Nanobody edits against an Actinomycetes SCP2 domain-containing protein

The target is an SCP2 domain-containing protein from Actinomycetes: MTERFEAGSEQWMSALREVVEETLKGVDVTGVQVAFYEEYLNPPAHLLAHGETTLTWHVEIGEKAVAIGPGRVADPTFWIEADYEGVLRLVRALSTDPALPEIVRDLETKGRLRSFGDRSKLPPRIAAALVTMHDEIAKRTK

The starting binder is a nanobody, numbered sequentially along its chain: QVQLVESGGGLVQAGGSLRLSCAASGSVSSINYMGWYRQAPGKQRELVAAINSGGSIYYADSVKGRFTLSRDNAKNTVYLQMNSLKPEDTAVYYCNVNGNYAYWGQGTQVTVSS

The two are predicted to dock like this:
Amino acid sequence: MTERFEAGSEQWMSALREVVEETLKGVDVTGVQVAFYEEYLNPPAHLLAHGETTLTWHVEIGEKAVAIGPGRVADPTFWIEADYEGVLRLVRALSTDPALPEIVRDLETKGRLRSFGDRSKLPPRIAAALVTMHDEIAKRTK
Amino acid sequence: QVQLVESGGGLVQAGGSLRLSCAASGSVSSINYMGWYRQAPGKQRELVAAINSGGSIYYADSVKGRFTLSRDNAKNTVYLQMNSLKPEDTAVYYCNVNGNYAYWGQGTQVTVSS
């Protein structure tokens, strides 16, 4: 049974790094330059670094390197702002969960989830890798 | 809310052809990506073919040269022409549409007999 971690914990961030690295091993990243971040508002206090008010992490995918770490990136391809408690419903759900469209609509209409940037030019193999990453981290999220 | 309708699956002999279609309806103005995944029993779901809004297309190595993806933008419909089918192509085929979030069809069974 795959171990599960609290979203945003250091153990969860280590799992996310593993998921990103494993997913991209089989993916051609030639000519790719993609960066994104997710920012979670109102997280539990024990998940916040000293002086921080949000839980934020980013991924950068490039031909020469992949980076995962805390905080925003300067020129993101896309990014998400979400209430921590609300976004857990999304982070825990597989992309194939039939309840997912309603979860998304509920969060968006209540202002608990907002999406920014432009995914329309992502190479299809990268867009698919993002779906795989979502599903793999969902399996490791409490 | 996006709704997906898949059709075109079925039973076919090896060497045969099938054409899958997936029509997206509802709040479709933000679609960035349309494509097909498949899942055989006991296997992980795999990406088969996909197209982004810019017209860039991906094919899995296992289907290159046999499968052709096309899109009708006016109908928000994607088609997968599957030629030279093999028993290993047997799977449930799922339409996938991405806007800000992924949407999945219910799946259509493709069975290739020897």
């Amino acid at each position: 049974m795959t171990e599960r971690f609290e979203a945003g914990s250091e153990q969860w961030m280590s799992a996310l790094r593993e998921v990103v690295e494993e997913t991209l091993k089989g993916v051609d990243v030639t000519g790719v330059q993609v960066a994104f971040y997710e920012e979670y508002l109102n997280p539990p206090a024990h998940l916040l670094a000293h002086g921080e008010t949000t839980l934020t992490w980013h991924v950068e995918i490039g031909e020469k390197a992949v980076a995962i770490g805390p905080g925003r990136v300067a020129d993101p391809t896309f990014w998400i702002e979400a209430d921590y408690e609300g976004v857990l419903r999304l982070v825990r759900a597989l992309s194939t969960d039939p309840a997912l469209p309603e979860i998304v609509r509920d969060l968006e209409t209540k202002g608990r989830l907002r999406s920014f940037g432009d995914r329309s030019k992502l190479p299809p193999r990268i867009a698919a890798a993002l779906v795989t990453m979502h599903d793999e981290i969902a399996k490791r999220t409490k | 809310q996006v709704q997906l309708v898949e059709s075109g699956g079925g039973l076919v002999q090896a060497g045969g052809s099938l054409r899958l279609s997936c029509a997206a309806s509802g709040s479709v103005s933000s679609i960035n990506y349309m494509g097909w995944y498949r899942q055989a029993p006991g296997k992980q779901r795999e990406l088969v073919a996909a197209i982004n809004s810019g017209g860039s297309i991906y094919y899995a190595d296992s289907v290159k040269g046999r499968f052709t993806l096309s899109r009708d933008n006016a109908k928000n419909t994607v088609y997968l022409q599957m030629n030279s089918l093999k028993p290993e192509d047997t799977a449930v085929y799922y339409c996938n549409v991405n806007g800000n979030y992924a949407y999945w069809g219910q799946g259509t069974q493709v069975t290739v007999s020897s």

All structures and binding changes here are computed predictions, and none is confirmed by measurement.

Q: Does the binder edit N98K weaken the interaction with the target?

A: Yes, it is predicted to weaken the interaction greatly. N98, in CDR3, only grazes the target's helical residues A127 and V131. With lysine there, the binder has no reliable modelled placement, so there are no new contacts to compare. A long, charged side chain may be hard to accommodate beside these nonpolar residues. The starting binder remains the parent sequence.

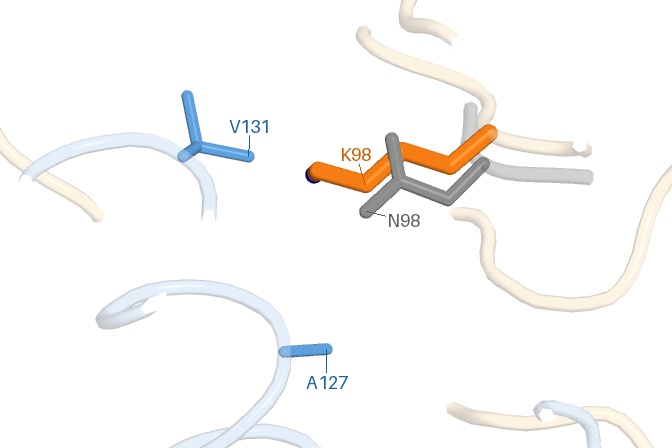
N98K beside target A127 and V131, with the old side chain in gray, the new one in orange and target residues in blue. Throughout, dashed lines are the polar contacts of just the one model drawn; a bond that most other predictions lack is treated as absent in the text.

Q: Should I prioritize N52S when choosing which binders to make?

A: No, deprioritize it; predicted binding falls sharply. N52, in CDR2, hydrogen bonds to the backbone of target L122 and rests against target P124. The serine design cannot be placed on the target with confidence. Serine is also polar, but it is probably too short to make the same bond. The parent sequence keeps N52.

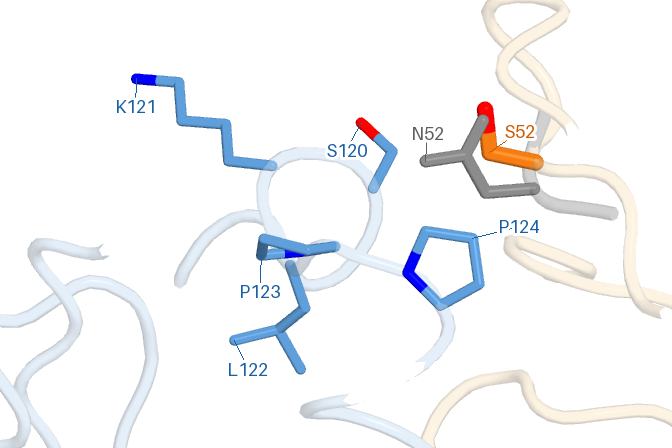
N52S with target residues S120 through P124.

Q: Compare the Y101V design with the parent sequence: which binds the target more tightly?

A: The Y101V design is predicted to. In CDR3, Y101 lies against target L90, V104 and L113 and hydrogen bonds to target S115. Valine keeps the contact with V104 and trades the others for target L100 and P101, which suggests that a compact nonpolar side chain suits this helical patch.

Elsewhere, binder S53 gains a hydrogen bond to target S120, while binder Q1 loses its contacts with target R105 and the backbone of binder N100 loses its bond to target R119. Y101V joins the parent sequence.

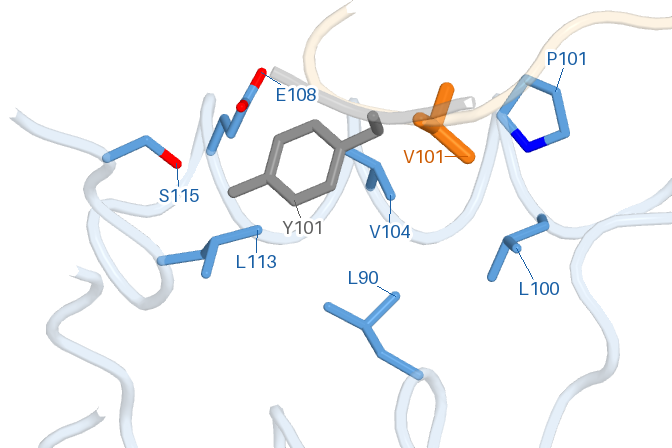
Y101V with target L90, L100, P101, V104, E108, L113 and S115.

Q: Does N32Y cost us anything in binding to the target?

A: No, it gains predicted binding. N32, in CDR1, touches target R119 and S120 and hydrogen bonds to the S120 backbone. Tyrosine instead lies against R119 and hydrogen bonds to it. An aromatic ring with a polar tip is a good partner for arginine, which may explain the gain. Binder S53 exchanges its hydrogen bonds with target S120 for simple packing, and binder Y33 and S56 pick up contact with target P124. N32Y is carried forward with Y101V.

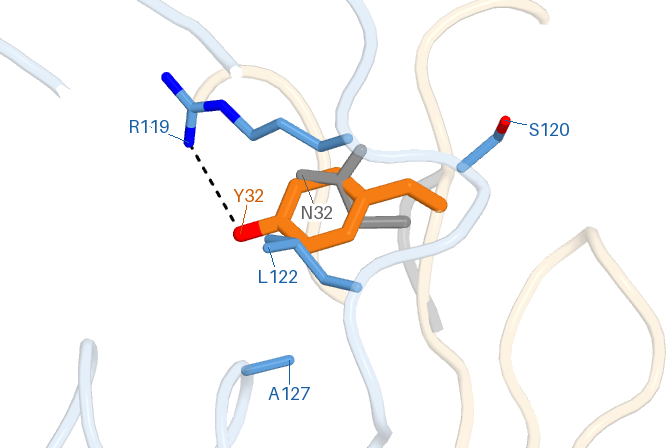
N32Y with target R119, S120, L122 and A127.

Q: Does S53R weaken the interaction between the binder and the target?

A: Yes, the modelled interaction weakens. Serine and arginine at this CDR2 position both sit against target S120, and binder N100 gains a contact with target V104. These contacts do not explain the decline, though added positive charge near target R119 and K121 could be unfavorable. The parent sequence keeps S53.

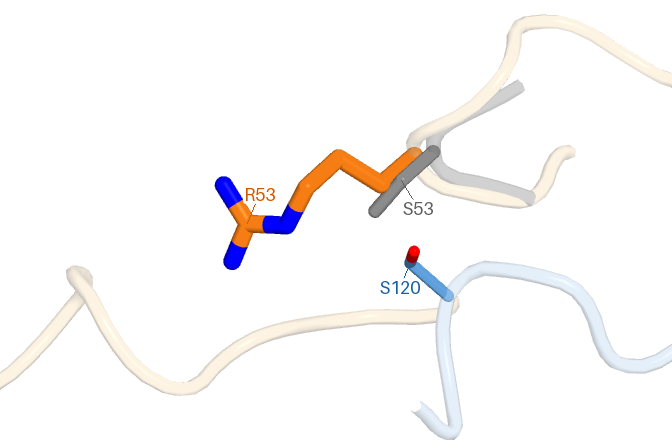
S53R beside target S120.

Q: Should I prioritize Y33G when choosing which binders to make?

A: Yes, prioritize it; predicted binding rises. Y33, in CDR1, touches target P124, A127 and A128, whereas glycine makes no lasting contact. Binder Q1 also loses a hydrogen bond to target E102, and binder S56 leaves target P124. Lost contacts do not account for a gain; perhaps removing the ring relieves crowding or lets the loop settle differently. The parent sequence becomes N32Y+Y33G+Y101V.

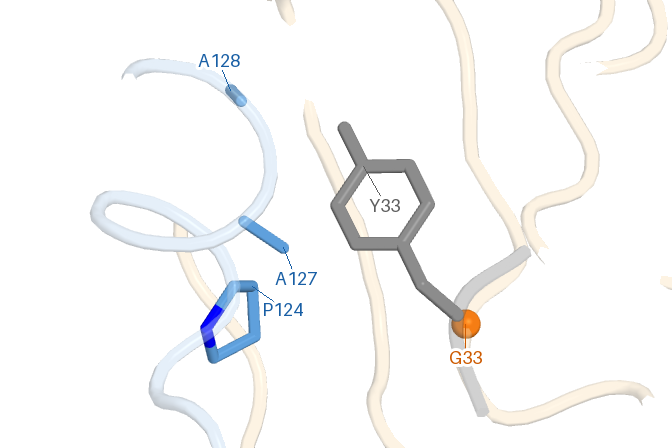
Y33G with target P124, A127 and A128.

Q: Compare the V101W design with the parent sequence: which binds the target more tightly?

A: The parent sequence does, by a wide predicted margin. V101, in CDR3, meets target L100, P101 and V104. Tryptophan keeps L100 and V104, loses P101 and reaches target L90 and H134. Both tyrosine and tryptophan extend to L90 and miss P101, and both fare worse than valine, so a compact fit on the helix seems to matter more than reach. V101 stays.

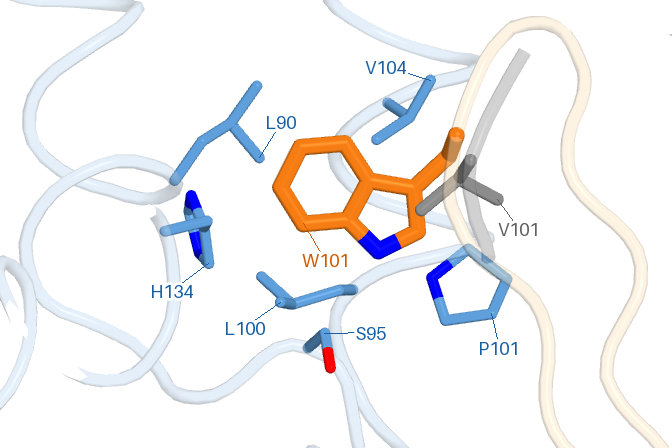
V101W with target L90, S95, L100, P101, V104 and H134.

Q: Does N52Q cost us anything in binding to the target?

A: Yes, much of the predicted binding is lost. Glutamine preserves this CDR2 position's contact with target P124, but not its hydrogen bond to the backbone of target L122. The amide is the same, so the extra carbon probably puts it out of position.

The binder also shifts. Its Y32, S53 and N100 lose contacts with target R119, S120 and E108, respectively, while its framework residues Y37, R45 and L47 meet target A128, T96 and P124. The edit is not kept.

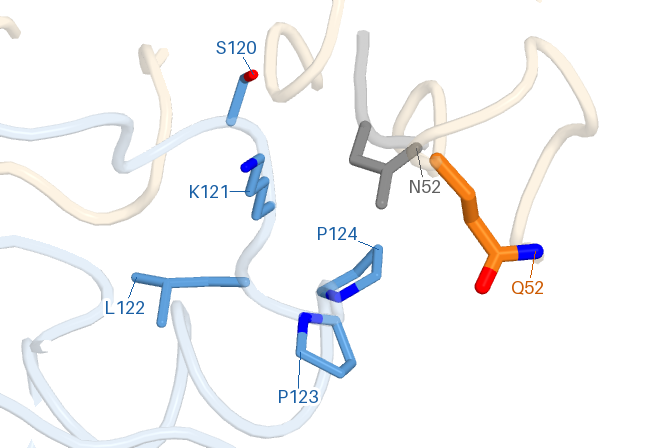
N52Q with target residues S120 through P124.

Q: Does A102L weaken the interaction between the binder and the target?

A: Yes, the computed interaction is far weaker. A102, in CDR3, just brushes target S95, whereas leucine lies against target V104 and L113 with the binder repositioned. Binder Q1, Y37 and R45 gain contacts with target E108, A128 and T96. However, binder Y32 leaves target R119, binder V101 leaves target L100, and binder N100 loses its hydrogen bond to target E108. Leucine appears to find nonpolar partners at the expense of the existing fit. A102 stays.

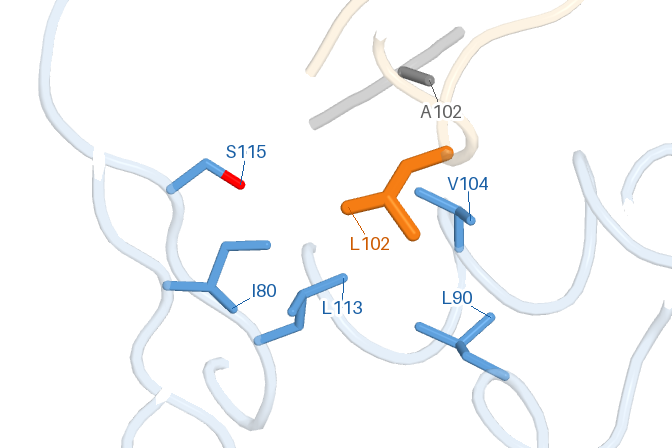
A102L with target I80, L90, V104, L113 and S115, the old binder overlaid on the new pose.

Q: Should I prioritize I51V when choosing which binders to make?

A: There is no particular reason to; predicted binding is about the same. Isoleucine and valine at this CDR2 position both make only glancing contact with target P124, so the removed carbon seems to contribute little to the interface. The parent sequence keeps I51.

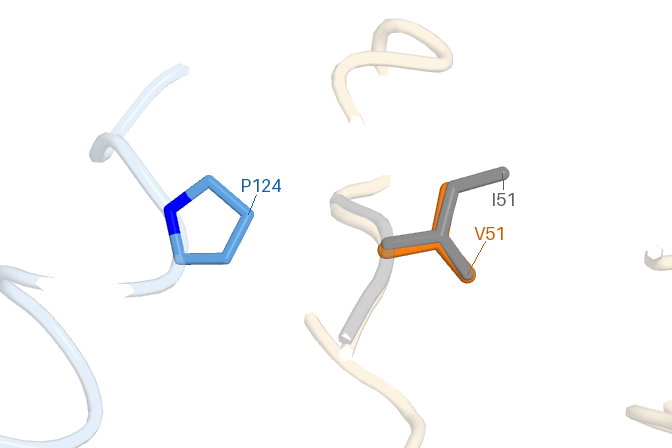
I51V beside target P124.

Q: Compare the N52M design with the parent sequence: which binds the target more tightly?

A: The parent sequence is expected to bind far more tightly. Methionine still touches target P124 from CDR2, but it lacks asparagine's amide, and the bond to the backbone of target L122 disappears. The binder moves, bringing its Y37, R45 and L47 against target A128, T96 and P124. Binder N100 loses its bond to target E108, and binder V101 comes off target P101 and V104.

Taken together, serine, glutamine and methionine suggest that this position needs a hydrogen-bonding group at just the reach of asparagine. N52 stays.

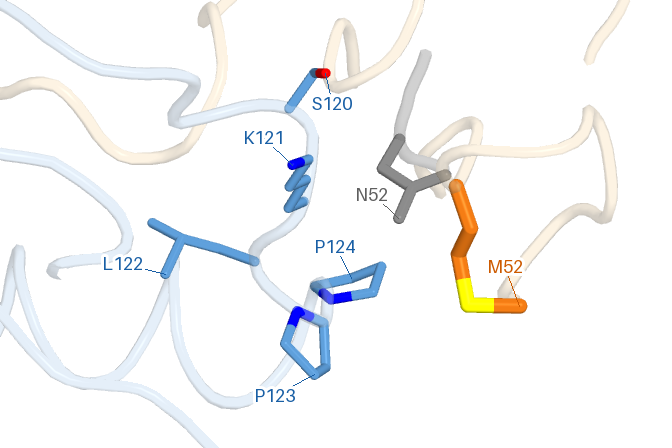
N52M with target residues S120 through P124.

Q: Does G99A cost us anything in binding to the target?

A: There is no apparent cost; predicted binding holds. G99, in CDR3, only skims target R119, and alanine has no persistent target contact. The loop seems to tolerate a methyl group here without benefiting from it. The parent sequence keeps G99.

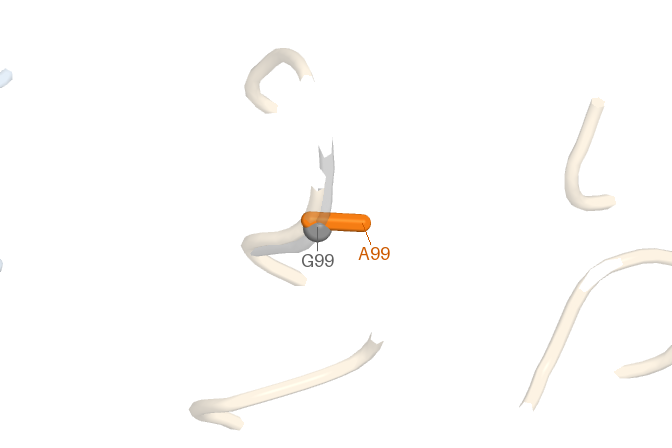
G99A, with no target residue near enough to be drawn.

Q: Does A102I weaken the interaction between the binder and the target?

A: No, the predicted interaction is essentially unaffected. Where alanine scarcely reaches target S95 from CDR3, isoleucine rests against target S95 and V131, and binder Q1 gains a hydrogen bond to target E102. Isoleucine and leucine are the same size, so their different outcomes here probably reflect where the side chain branches. The added contacts bring no clear advantage, and A102 stays.

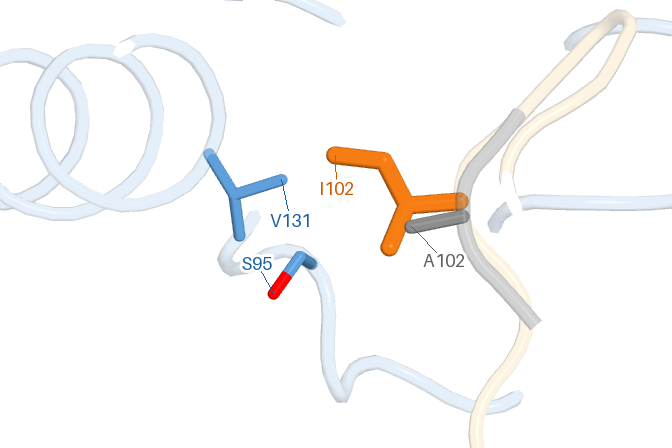
A102I with target S95 and V131.

Q: Should I prioritize Y32N when choosing which binders to make?

A: No, deprioritize it; computed binding falls steeply. Restoring the original CDR1 asparagine replaces tyrosine's packing against target R119 with a faint touch on target S120. The binder shifts, its Y37 and R45 meet target A128 and T96, and its S53 bonds to the backbone of target S120. Meanwhile, binder N100 loses its bond to target E108, and binder V101 leaves target P101 and V104. The tyrosine thus appears to help hold the whole binder in position, and it stays.

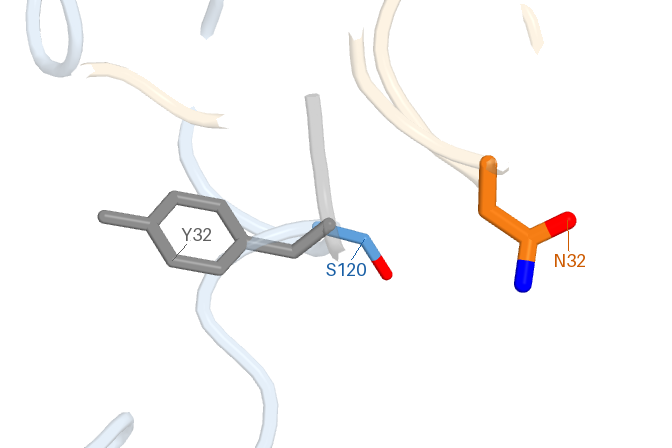
Y32N beside target S120, the old binder overlaid on the new pose.

Q: Compare the Y103H design with the parent sequence: which binds the target more tightly?

A: The parent sequence does, and the predicted gap is large. Y103, in CDR3, lies against target P101, while histidine finds no stable partner. The binder changes position, and its Y32, Y58 and N100 lose contacts with target R119, R125 and E108. Its Y37 and R45 settle on target A128 and T96, and its S53 bonds to the backbone of target S120. Tyrosine often stacks well on proline, and the smaller, more polar histidine may be a poor substitute. Y103 stays.

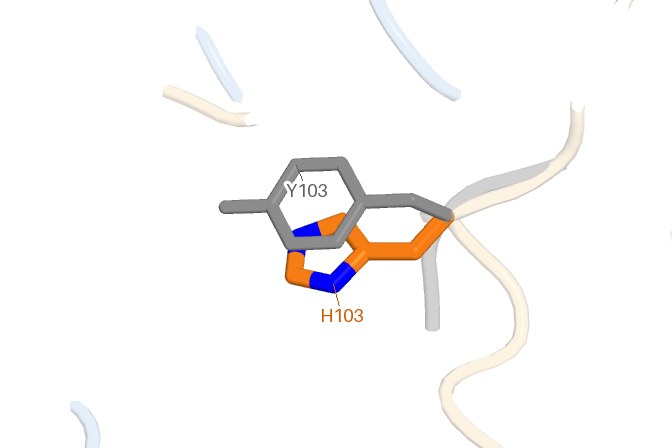
Y103H, the old binder overlaid on the new pose, with no target residue near enough to be drawn.

Q: Does Y32Q cost us anything in binding to the target?

A: Yes, a large loss of binding is predicted. Glutamine gives up the CDR1 tyrosine's contact with target R119 and makes no consistent one of its own. Binder V101 also leaves target P101. Binder Y37 and W104 gain contacts with target A128 and V131, and the backbone of binder G99 bonds to target R119, but these evidently do not compensate. With both amides faring worse, the broad ring is the likely source of tyrosine's advantage. Y32 stays.

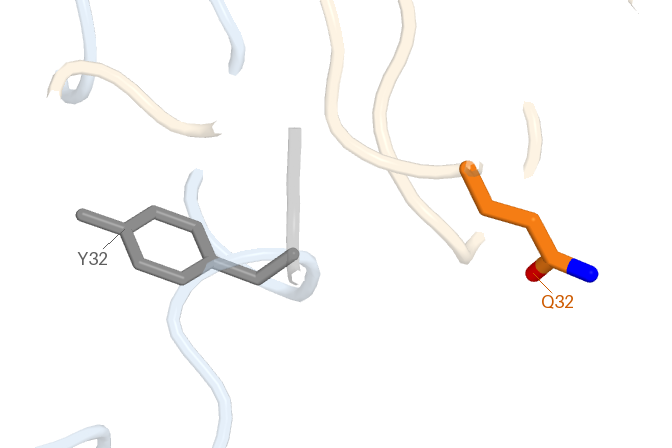
Y32Q, with no target residue near enough to be drawn.

Q: Does G54V weaken the interaction between the binder and the target?

A: No, the modelled interaction is about the same. G54, in CDR2, hardly contacts target S120, and valine leans against target K121. Touching a flexible lysine may simply add little. The parent sequence keeps G54.

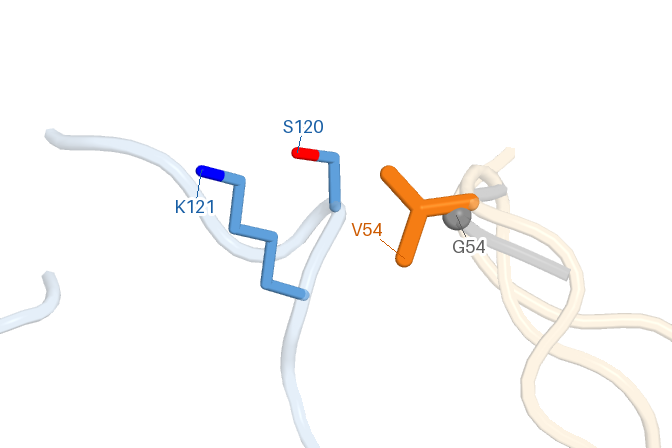
G54V with target S120 and K121.

The best design overall is N32Y+Y33G+Y101V, which has a confidently modelled interface and is predicted to bind far better than the starting nanobody: QVQLVESGGGLVQAGGSLRLSCAASGSVSSIYGMGWYRQAPGKQRELVAAINSGGSIYYADSVKGRFTLSRDNAKNTVYLQMNSLKPEDTAVYYCNVNGNVAYWGQGTQVTVSS

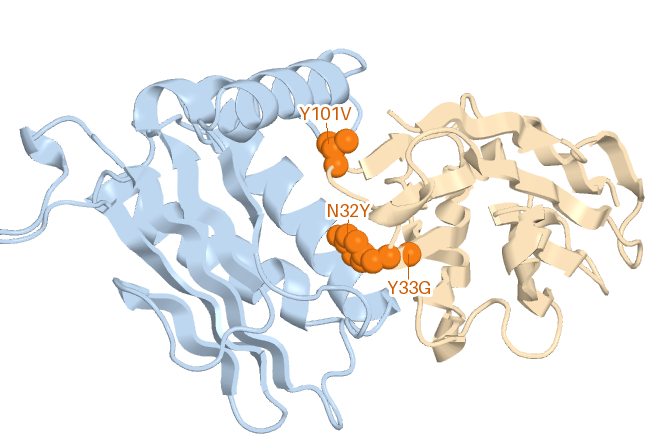
The whole N32Y+Y33G+Y101V complex, with the target in pale blue, the binder in pale orange and the side chains that differ from the start as orange spheres.

The predictions favor a binder that engages both the target's R119 to R125 stretch and its L100 to E108 helix. On the first, they favor tyrosine at binder position 32 against target R119, and asparagine at 52 to bond to the backbone of target L122 and touch P124. Nearby in the binder, glycine is preferred to tyrosine at 33, and serine to arginine at 53. On the helix, they favor a compact valine at binder position 101 against target L100, P101 and V104, and tyrosine at 103 against target P101. Binder N100 bonds to target E108, binder W104 engages target S95 and T96, binder Y58 covers target P124 and R125, and binder L47 meets target A128, although no edit tests these positions.

The predictions argue against replacing binder Y32, N52 or Y103, and against lysine at 98, large aromatics at 101 and leucine at 102. I51V, G54V, G99A and A102I are each tolerated without clear benefit. New contacts alone are a poor guide: every design that shifts to bring binder Y37 and R45 onto the target gives up some CDR contacts and is predicted to bind far worse.